Reshaping a nanobody interface against a Rickettsieae helix-turn-helix protein

The starting design is a 120-residue nanobody that sets its CDR loops against the helices of a helix-turn-helix family protein from Rickettsieae. All structures and outcomes described here are a model's predictions, and none comes from an experiment.

Target sequence, possibly a single domain of the protein: MAKHHEYIDKANHFIGNKIYTVRLEQKISRNHLAASIGVTHQQLHKYEKGINRISIGRLLLIAKALNKNVDFFYDGADI

Starting nanobody: QVQLQESGGGLVQPGGSLRLSCAASGSTFSDLPVGWYRQDPGKGRELVALIIDESFTYYAGSVKGRFTISRDNAKNTVYLEMSSLKPEDTAVYYCNAKEPTDSDQDEDFWGQGTQVTVSS

Computed backbone of the complex, before any changes:
């Protein structure tokens, strides 16, 4: 029970860090990316911090907006 | 408001090593994203390395395997260890910390920069 919550939190945090890093590398504002995926910049900020869960469909939109394969966001995760 | 001071730059020969330090004062930057950027004259600042927490780091492809970013929260300091330095690593290196805001942009705090010159 608690073990699965810790795993999910770590995964959300890792994916959030990946999104944040790519957005910084591509010099895209939080507002610009948020608009591209249909959320507020506050919601995107929460995704980047791993506070809010990202649905699979939303992650696909993020991957498309950042011109990345969705696999990129899992690559290097060691949970 | 956090103030950042870089140190450790200098002149080294190709293949040499340097360690840059970024010390914060006026506030702690524990757990804030901290990046090292570098800038050639006439160009924008390029992200070189980023540390978001103790376990997540990023490196630009041109420096991966040669540079290591680390954080010592007790000393309120972030380091960039540079090895196998090349002439193309010559640049002014800037430390950057990003503090979250209510707006769509983080607040950026920059140091004054430290020159790294790799030349024979």
């Amino acid at each position: 029970m608690a073990k699965h919550h810790e795993y999910i939190d770590k995964a959300n945090h890792f994916i959030g860090n990946k999104i944040y890093t790519v957005r910084l590398e591509q010099k895209i504002s939080r507002n610009h990316l948020a608009a591209s995926i249909g959320v507020t910049h506050q919601q995107l900020h929460k995704y980047e911090k791993g506070i809010n869960r990202i649905s699979i469909g939303r992650l696909l939109l993020i991957a498309k907006a950042l011109n990345k394969n969705v696999d990129f966001f899992y690559d290097g995760a060691d949970i | 408001q956090v103030q950042l001071q870089e140190s450790g730059g200098g002149l080294v020969q190709p293949g040499g090593s340097l360690r840059l330090s970024c010390a914060a004062s006026g506030s702690t930057f524990s757990d804030l994203p901290v990046g090292w950027y570098r800038q050639d004259p006439g160009k924008g600042r390029e992200l070189v390395a980023l540390i978001i927490d103790e376990s997540f780091t990023y490196y630009a492809g041109s420096v991966k395997g040669r540079f290591t970013i680390s954080r010592d929260n007790a000393k309120n300091t972030v380091y960039l260890e540079m090895s196998s330095l090349k002439p193309e690593d010559t640049a002014v290196y800037y430390c950057n910390a990003k503090e979250p805001t209510d707006s769509d942009q983080d607040e950026d705090f920059w140091g004054q920069g430290t020159q790294v010159t790799v030349s024979s």

Residues are numbered sequentially along each chain, not by an antibody scheme. In CDR2, F56 lies against the target's F14, N17 and K18, I52 against N17 and Y20, and L50 against T21. D53 hydrogen-bonds to target N17, while Y58 rests on T21 and E25 and hydrogen-bonds to the latter. P33 of CDR1 meets target Y20. In CDR3, K98 contacts target L24, S103 makes a backbone hydrogen bond to H41, D104 sits against N31 and H41, and D106 hydrogen-bonds to Y20 and forms a salt bridge with R30. Each step is made from the best design so far, called the reference, and compared with it.

Step 1, D53R+F56Y+P100G, is computed to be strongly unfavorable. The model can no longer place the nanobody reliably. Arginine reverses the charge of the residue bonded to target N17, tyrosine adds a hydroxyl near target F14, and glycine loosens CDR3, but their effects cannot be separated.

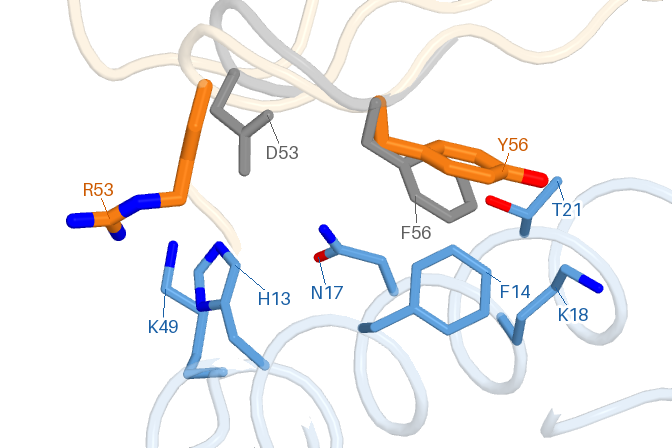
F56Y and D53R laid onto the reference pose near target F14, N17 and K18, with old side chains gray, new ones orange and target residues blue. Here and below, any dashes link polar atoms that lie close in one sampled model; the discussion ignores those that don't recur across predictions.

In step 2, P33M+I52K+D106S is expected to hurt badly. No dependable pose emerges. All three original residues touch target Y20, so disturbing that ring's surroundings is a plausible cause, as is removing the charge paired with target R30.

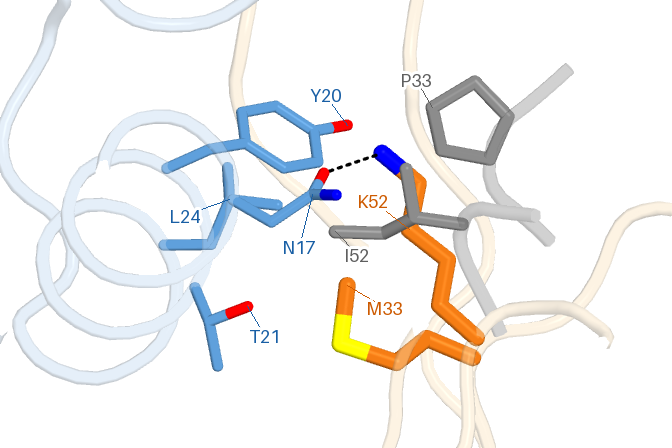
I52K and P33M beside target N17, Y20, T21 and L24.

Step 3 makes F56V+Y58H+D104S, and the modelled interface deteriorates sharply. Each side chain shrinks, and the placement becomes uncertain, perhaps because less of the target helix from F14 to E25 can be covered.

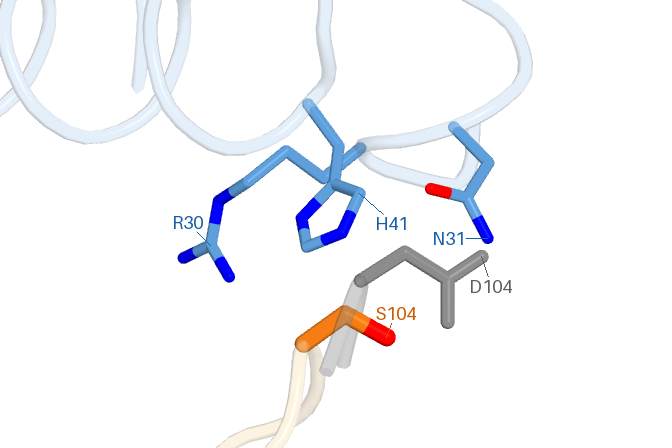
D104S with target R30, N31 and H41.

With L50G+F56S+P100F, step 4 is much less likely to bind, by the model, which settles on no pose. Glycine and serine strip away nonpolar surface that met target T21 and F14, though the bulky newcomer in CDR3 may also contribute.

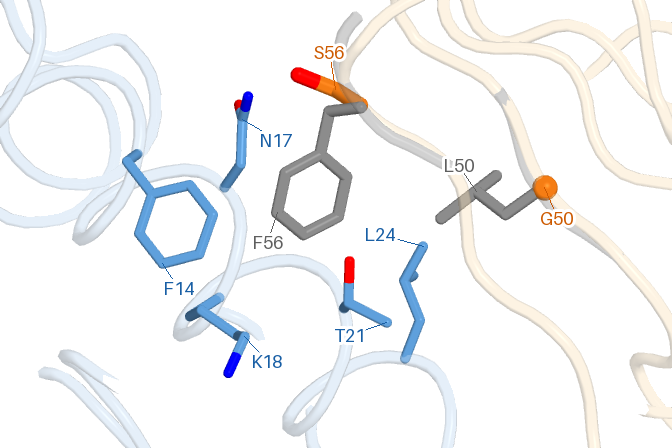
F56S and L50G laid onto the reference pose by target F14, N17, K18 and T21.

Step 5, S103Y alone, leaves the prediction about the same. This position's backbone hydrogen bond moves from target H41 to R30, and binder D104 gains a bond to the R30 backbone. Main-chain bonding may explain the indifference to side-chain size. The substitution is not kept.

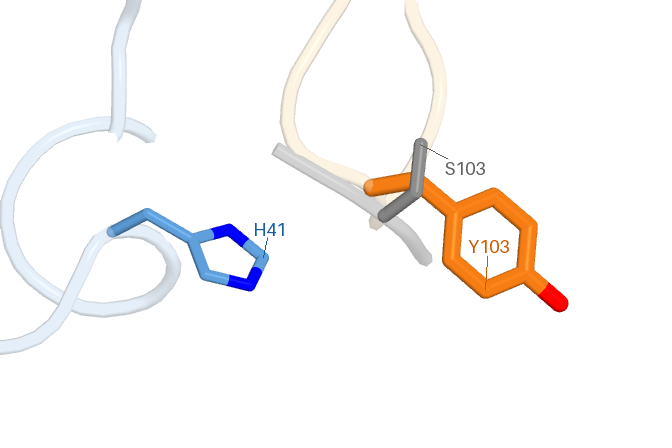
S103Y next to target H41.

D53F+F56V+D104E, in step 6, is computed to be highly unfavorable. Without a trustworthy pose, the cause is conjecture: phenylalanine cannot replace the aspartate's hydrogen bond to target N17, and valine offers target F14 less surface than a ring does.

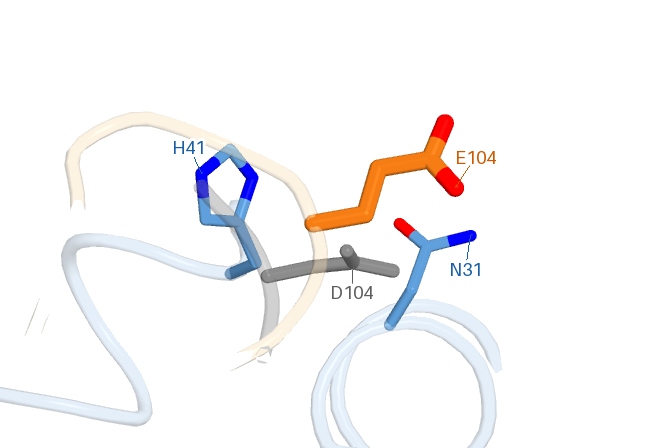
D104E with target N31 and H41.

Step 7 combines I52V+F56Y+D104E and is expected to hurt severely. Each substitution is conservative, removing a methyl beside target Y20, adding a hydroxyl near F14 or lengthening the acid near H41. Together they nevertheless leave the nanobody without a reliable position.

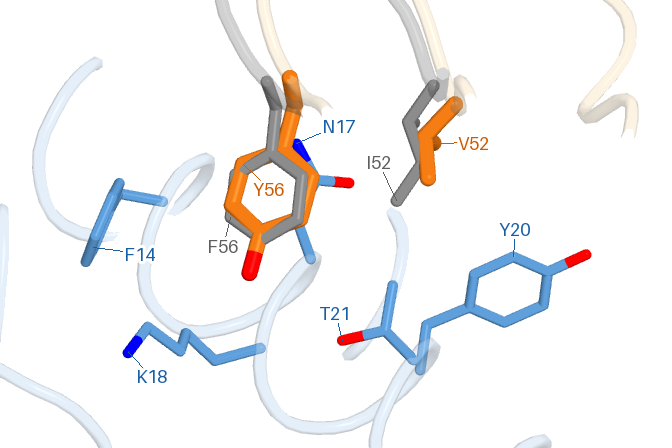
F56Y and I52V among target F14, N17, K18 and Y20.

In step 8, L50I+Q105N+D106T, the modelled interface deteriorates greatly, and the docking becomes doubtful. Binder Q105 only grazed target R30, whereas D106 formed a salt bridge with it that threonine cannot make. That loss is a reasonable suspect, although the altered branching at position 50 could matter too.

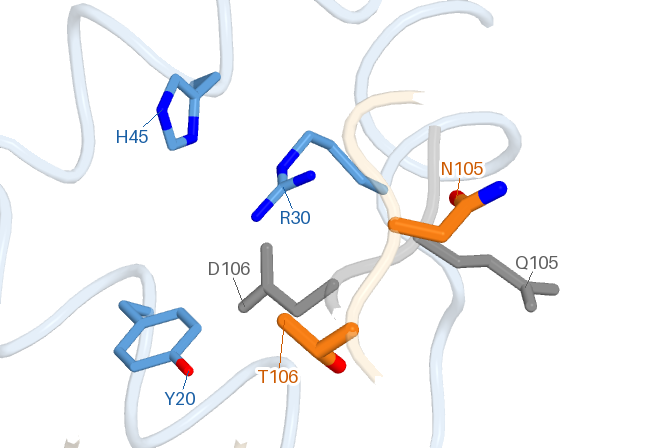
D106T and Q105N near target Y20, R30 and H45.

Step 9, I52Y+F56M+Y58K, makes binding far less likely, by the model. No clear arrangement survives. Tyrosine may crowd target N17 and Y20, while flexible chains replace the rings that lay on F14 and T21. Any attraction between lysine and target E25 is apparently insufficient.

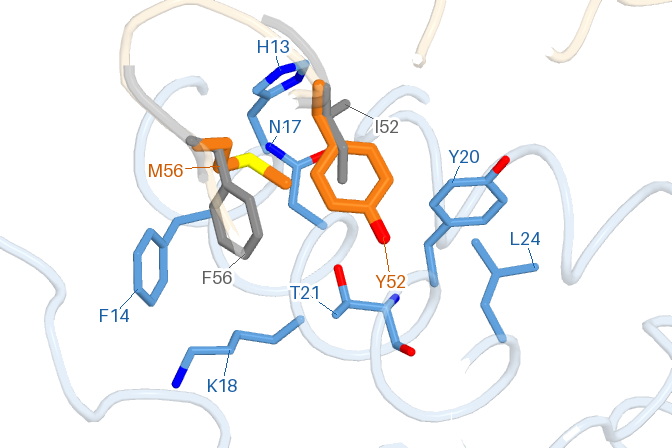
F56M and I52Y laid onto the reference pose near target F14, N17, K18 and Y20.

For step 10, I52V+S55D+D102P is computed to be roughly neutral. Valine keeps the contacts with target N17 and Y20, position 55 has no lasting partner either way, and proline brushes H41 much as aspartate did. This suggests that I52V was not the main problem in step 7. The reference is unchanged.

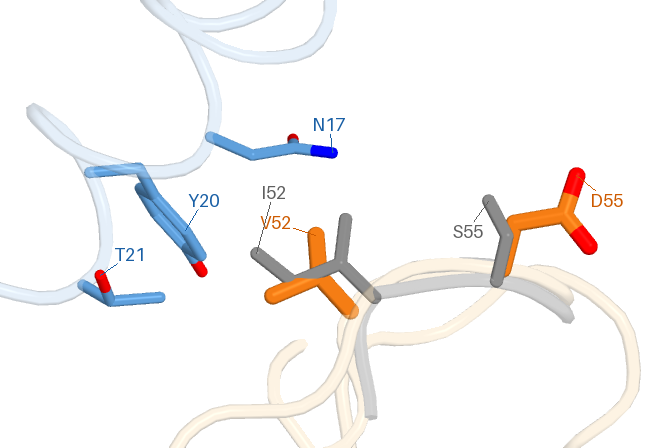
I52V and S55D with target N17, Y20 and T21.

Step 11 is the single substitution F56L, and it is expected to hurt greatly. Leucine is still hydrophobic, yet the model loses its hold on the pose. The target surface formed by F14, N17 and K18 seems to need phenylalanine's broad, flat ring. Replacing F56 could therefore account for the earlier combinations that included it, although tyrosine is never tested alone.

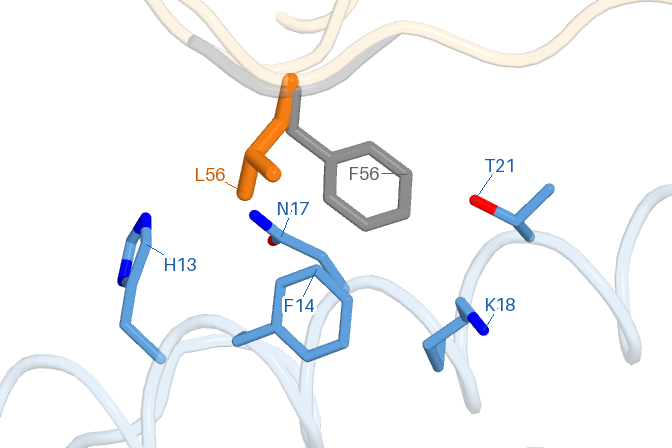
F56L laid onto the reference pose against target F14, N17 and K18.

With P33Q in step 12, the modelled interface deteriorates drastically. Proline supplied a compact, rigid contact for target Y20, and with glutamine no convincing pose remains. A longer, flexible residue may fit poorly there or alter the shape of CDR1, which would also apply to the methionine of step 2.

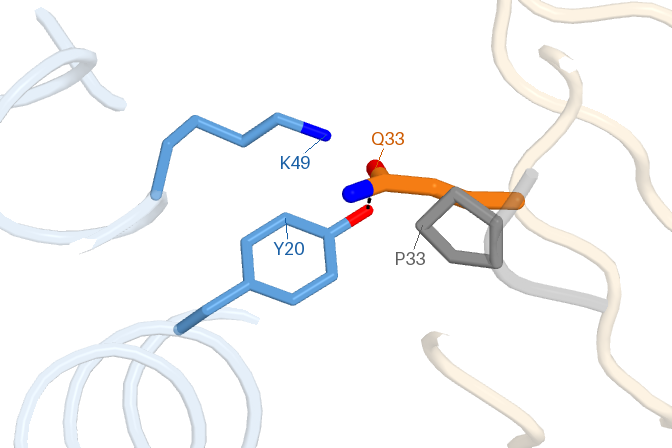
P33Q beside target Y20 and K49.

Step 13, P100R, is computed to be strongly favorable. Proline hardly reached target H45, but arginine lies along Y20 and K49 and hydrogen-bonds to the backbone of E48. Its long chain provides contact surface, and its charged tip suits a carbonyl oxygen near a helix end. The loop also gains backbone hydrogen bonds, from binder T101 to target R30 and H45 and from D102 to H41, suggesting that CDR3 is better seated. This design becomes the reference.

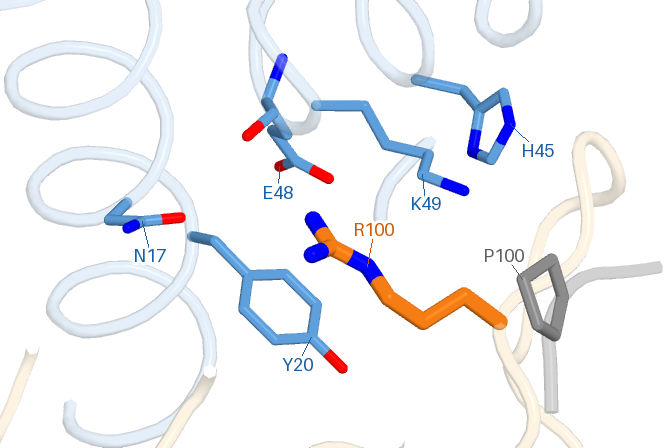
P100R with target Y20, H45, E48 and K49.

Step 14 applies R100Q+S103T+D106G, giving a design much less likely to bind, by the model. Glutamine hydrogen-bonds to target Y20 but gives up E48 and K49, and glycine loses the aspartate's links to Y20 and R30. Threonine preserves the backbone bond that S103 now makes to target R30, so the other two substitutions are the likelier causes.

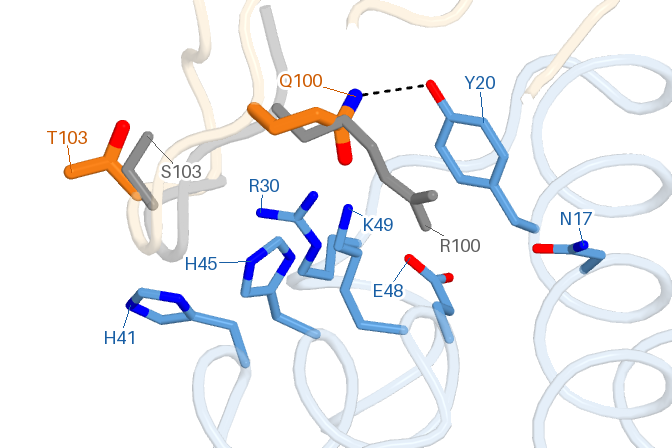
R100Q and S103T among target Y20, R30, H41, E48 and K49.

In step 15, T101L+S103Y+Q105E is expected to help. Where glutamine skimmed target R30, glutamate nestles against S29 and R30 and hydrogen-bonds to the backbone of R30 and N31 and to the N31 side chain. An acid suits the exposed amide groups at the start of a helix, and it appears to take over from binder D104, which loses contacts there and gains a backbone bond to target H41.

Meanwhile, L101 and Y103 trade their predecessors' backbone bonds for light contacts, binder D102 gains a bond to target H45, and binder R100 comes close to the like-charged target R30. Q105E is the most plausible source of the gain but is not isolated. All three substitutions enter the reference.

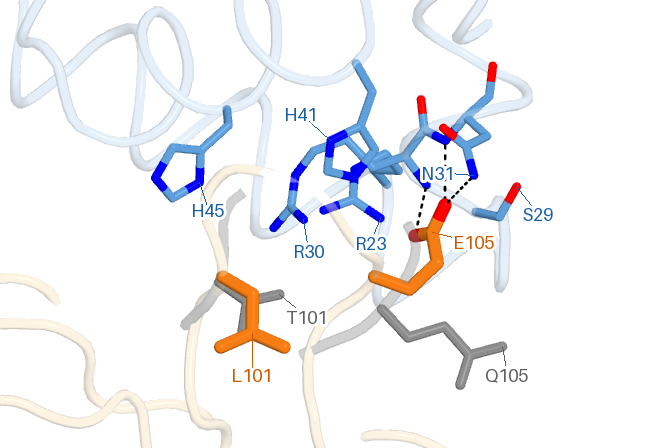
Q105E and T101L near target S29, R30, N31, H41 and H45.

R100L+L101Y+D104V, step 16, is computed to be very unfavorable. None of the new residues holds a lasting contact, and the pose shifts, bringing binder L50 onto target Y20 and L24. The salt bridge from binder E46 to target K27 disappears, as do the bonds from D102 to target H45 and from E105 to the N31 backbone. As in step 14, losing the arginine may be central.

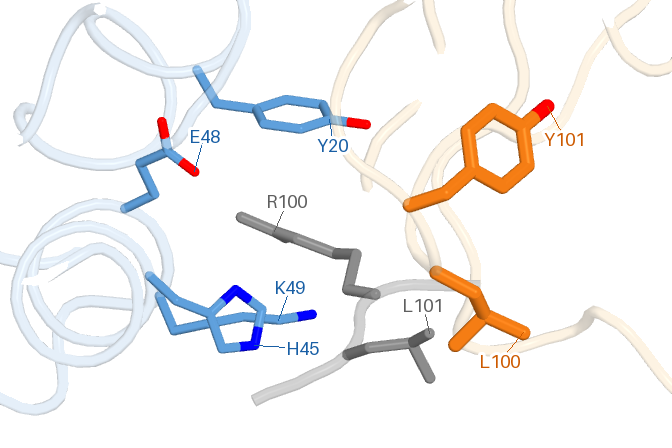
R100L and L101Y with target Y20, H45, E48 and K49.

Step 17 introduces E99R+D102P+D104S, and the modelled interface improves. Position 99 has no steady partner before or after. Proline stays against target H45 without the aspartate's hydrogen bonds, and serine keeps the backbone bond to H41 but not R30. Binder R100 is no longer close to target R30, while E46 loses its salt bridge. These contacts do not clearly explain the gain, though reduced repulsion or a stiffer loop might. The three substitutions are carried forward.

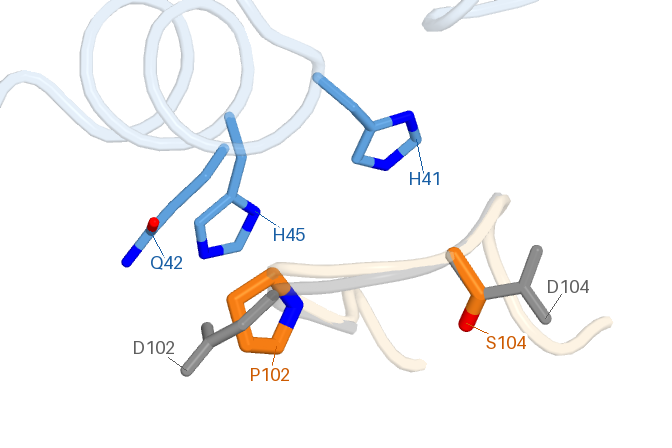
D102P and D104S beside target H41, Q42 and H45.

In step 18, Y58D is expected to hurt severely. Tyrosine covered target T21 and hydrogen-bonded to E25, and with aspartate the model finds no reliable placement. The short acid probably both forfeits that surface and repels E25. The reference stands.

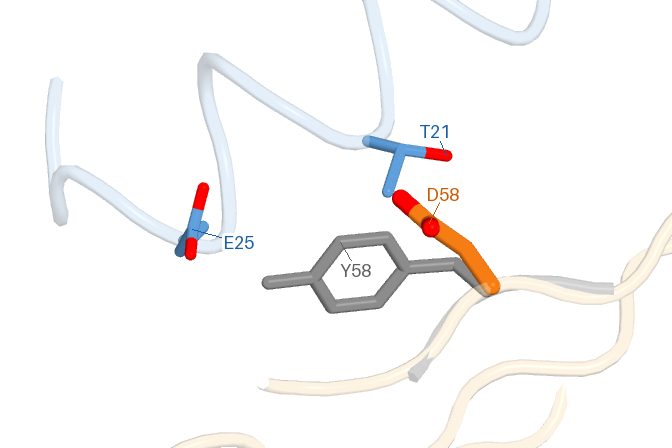
Y58D laid onto the reference pose next to target T21 and E25.

The best design overall is that of step 17, which carries E99R+R100's parent substitution P100R+T101L+D102P+S103Y+D104S+Q105E and is much more likely to bind than the start, by the model. Its interface is predicted with confidence. The original CDR1 and CDR2 contacts persist, binder Y103 hydrogen-bonds to target Q42, and framework residues R45 and L47 meet target K27 and E25, respectively.

Final nanobody: QVQLQESGGGLVQPGGSLRLSCAASGSTFSDLPVGWYRQDPGKGRELVALIIDESFTYYAGSVKGRFTISRDNAKNTVYLEMSSLKPEDTAVYYCNAKRRLPYSEDEDFWGQGTQVTVSS

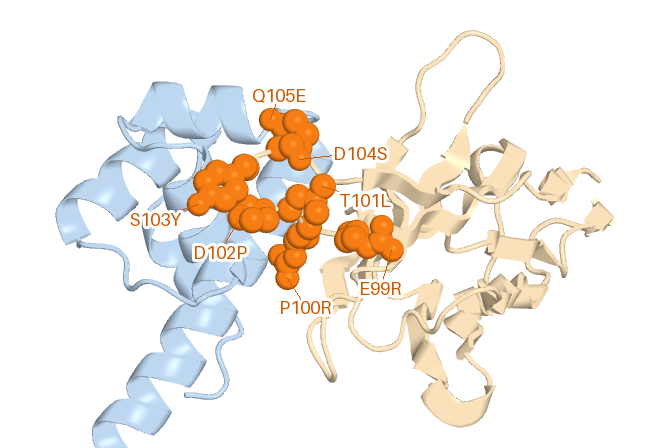
The final complex, with the target pale blue, the binder pale orange and side chains that differ from the start as orange spheres.

Against this target, the predictions favor a binder that covers the helix from F14 to E25 with phenylalanine at binder position 56 and tyrosine at 58, supported by L50, D53 and isoleucine or valine at 52. Around target Y20, they favor proline at 33, arginine at 100 reaching to K49, and aspartate at 106 paired with R30. Glutamate at 105 appears to suit the helix start at target R30 and N31, although the evidence for 105 and 106 comes from combined substitutions. Positions 101 to 104 work largely through the backbone and tolerate more variety. The changes to avoid are replacing the ring at 56, even with leucine, placing an acid at 58 opposite target E25, lengthening residue 33, and giving up the charged side chains at 100 and 106.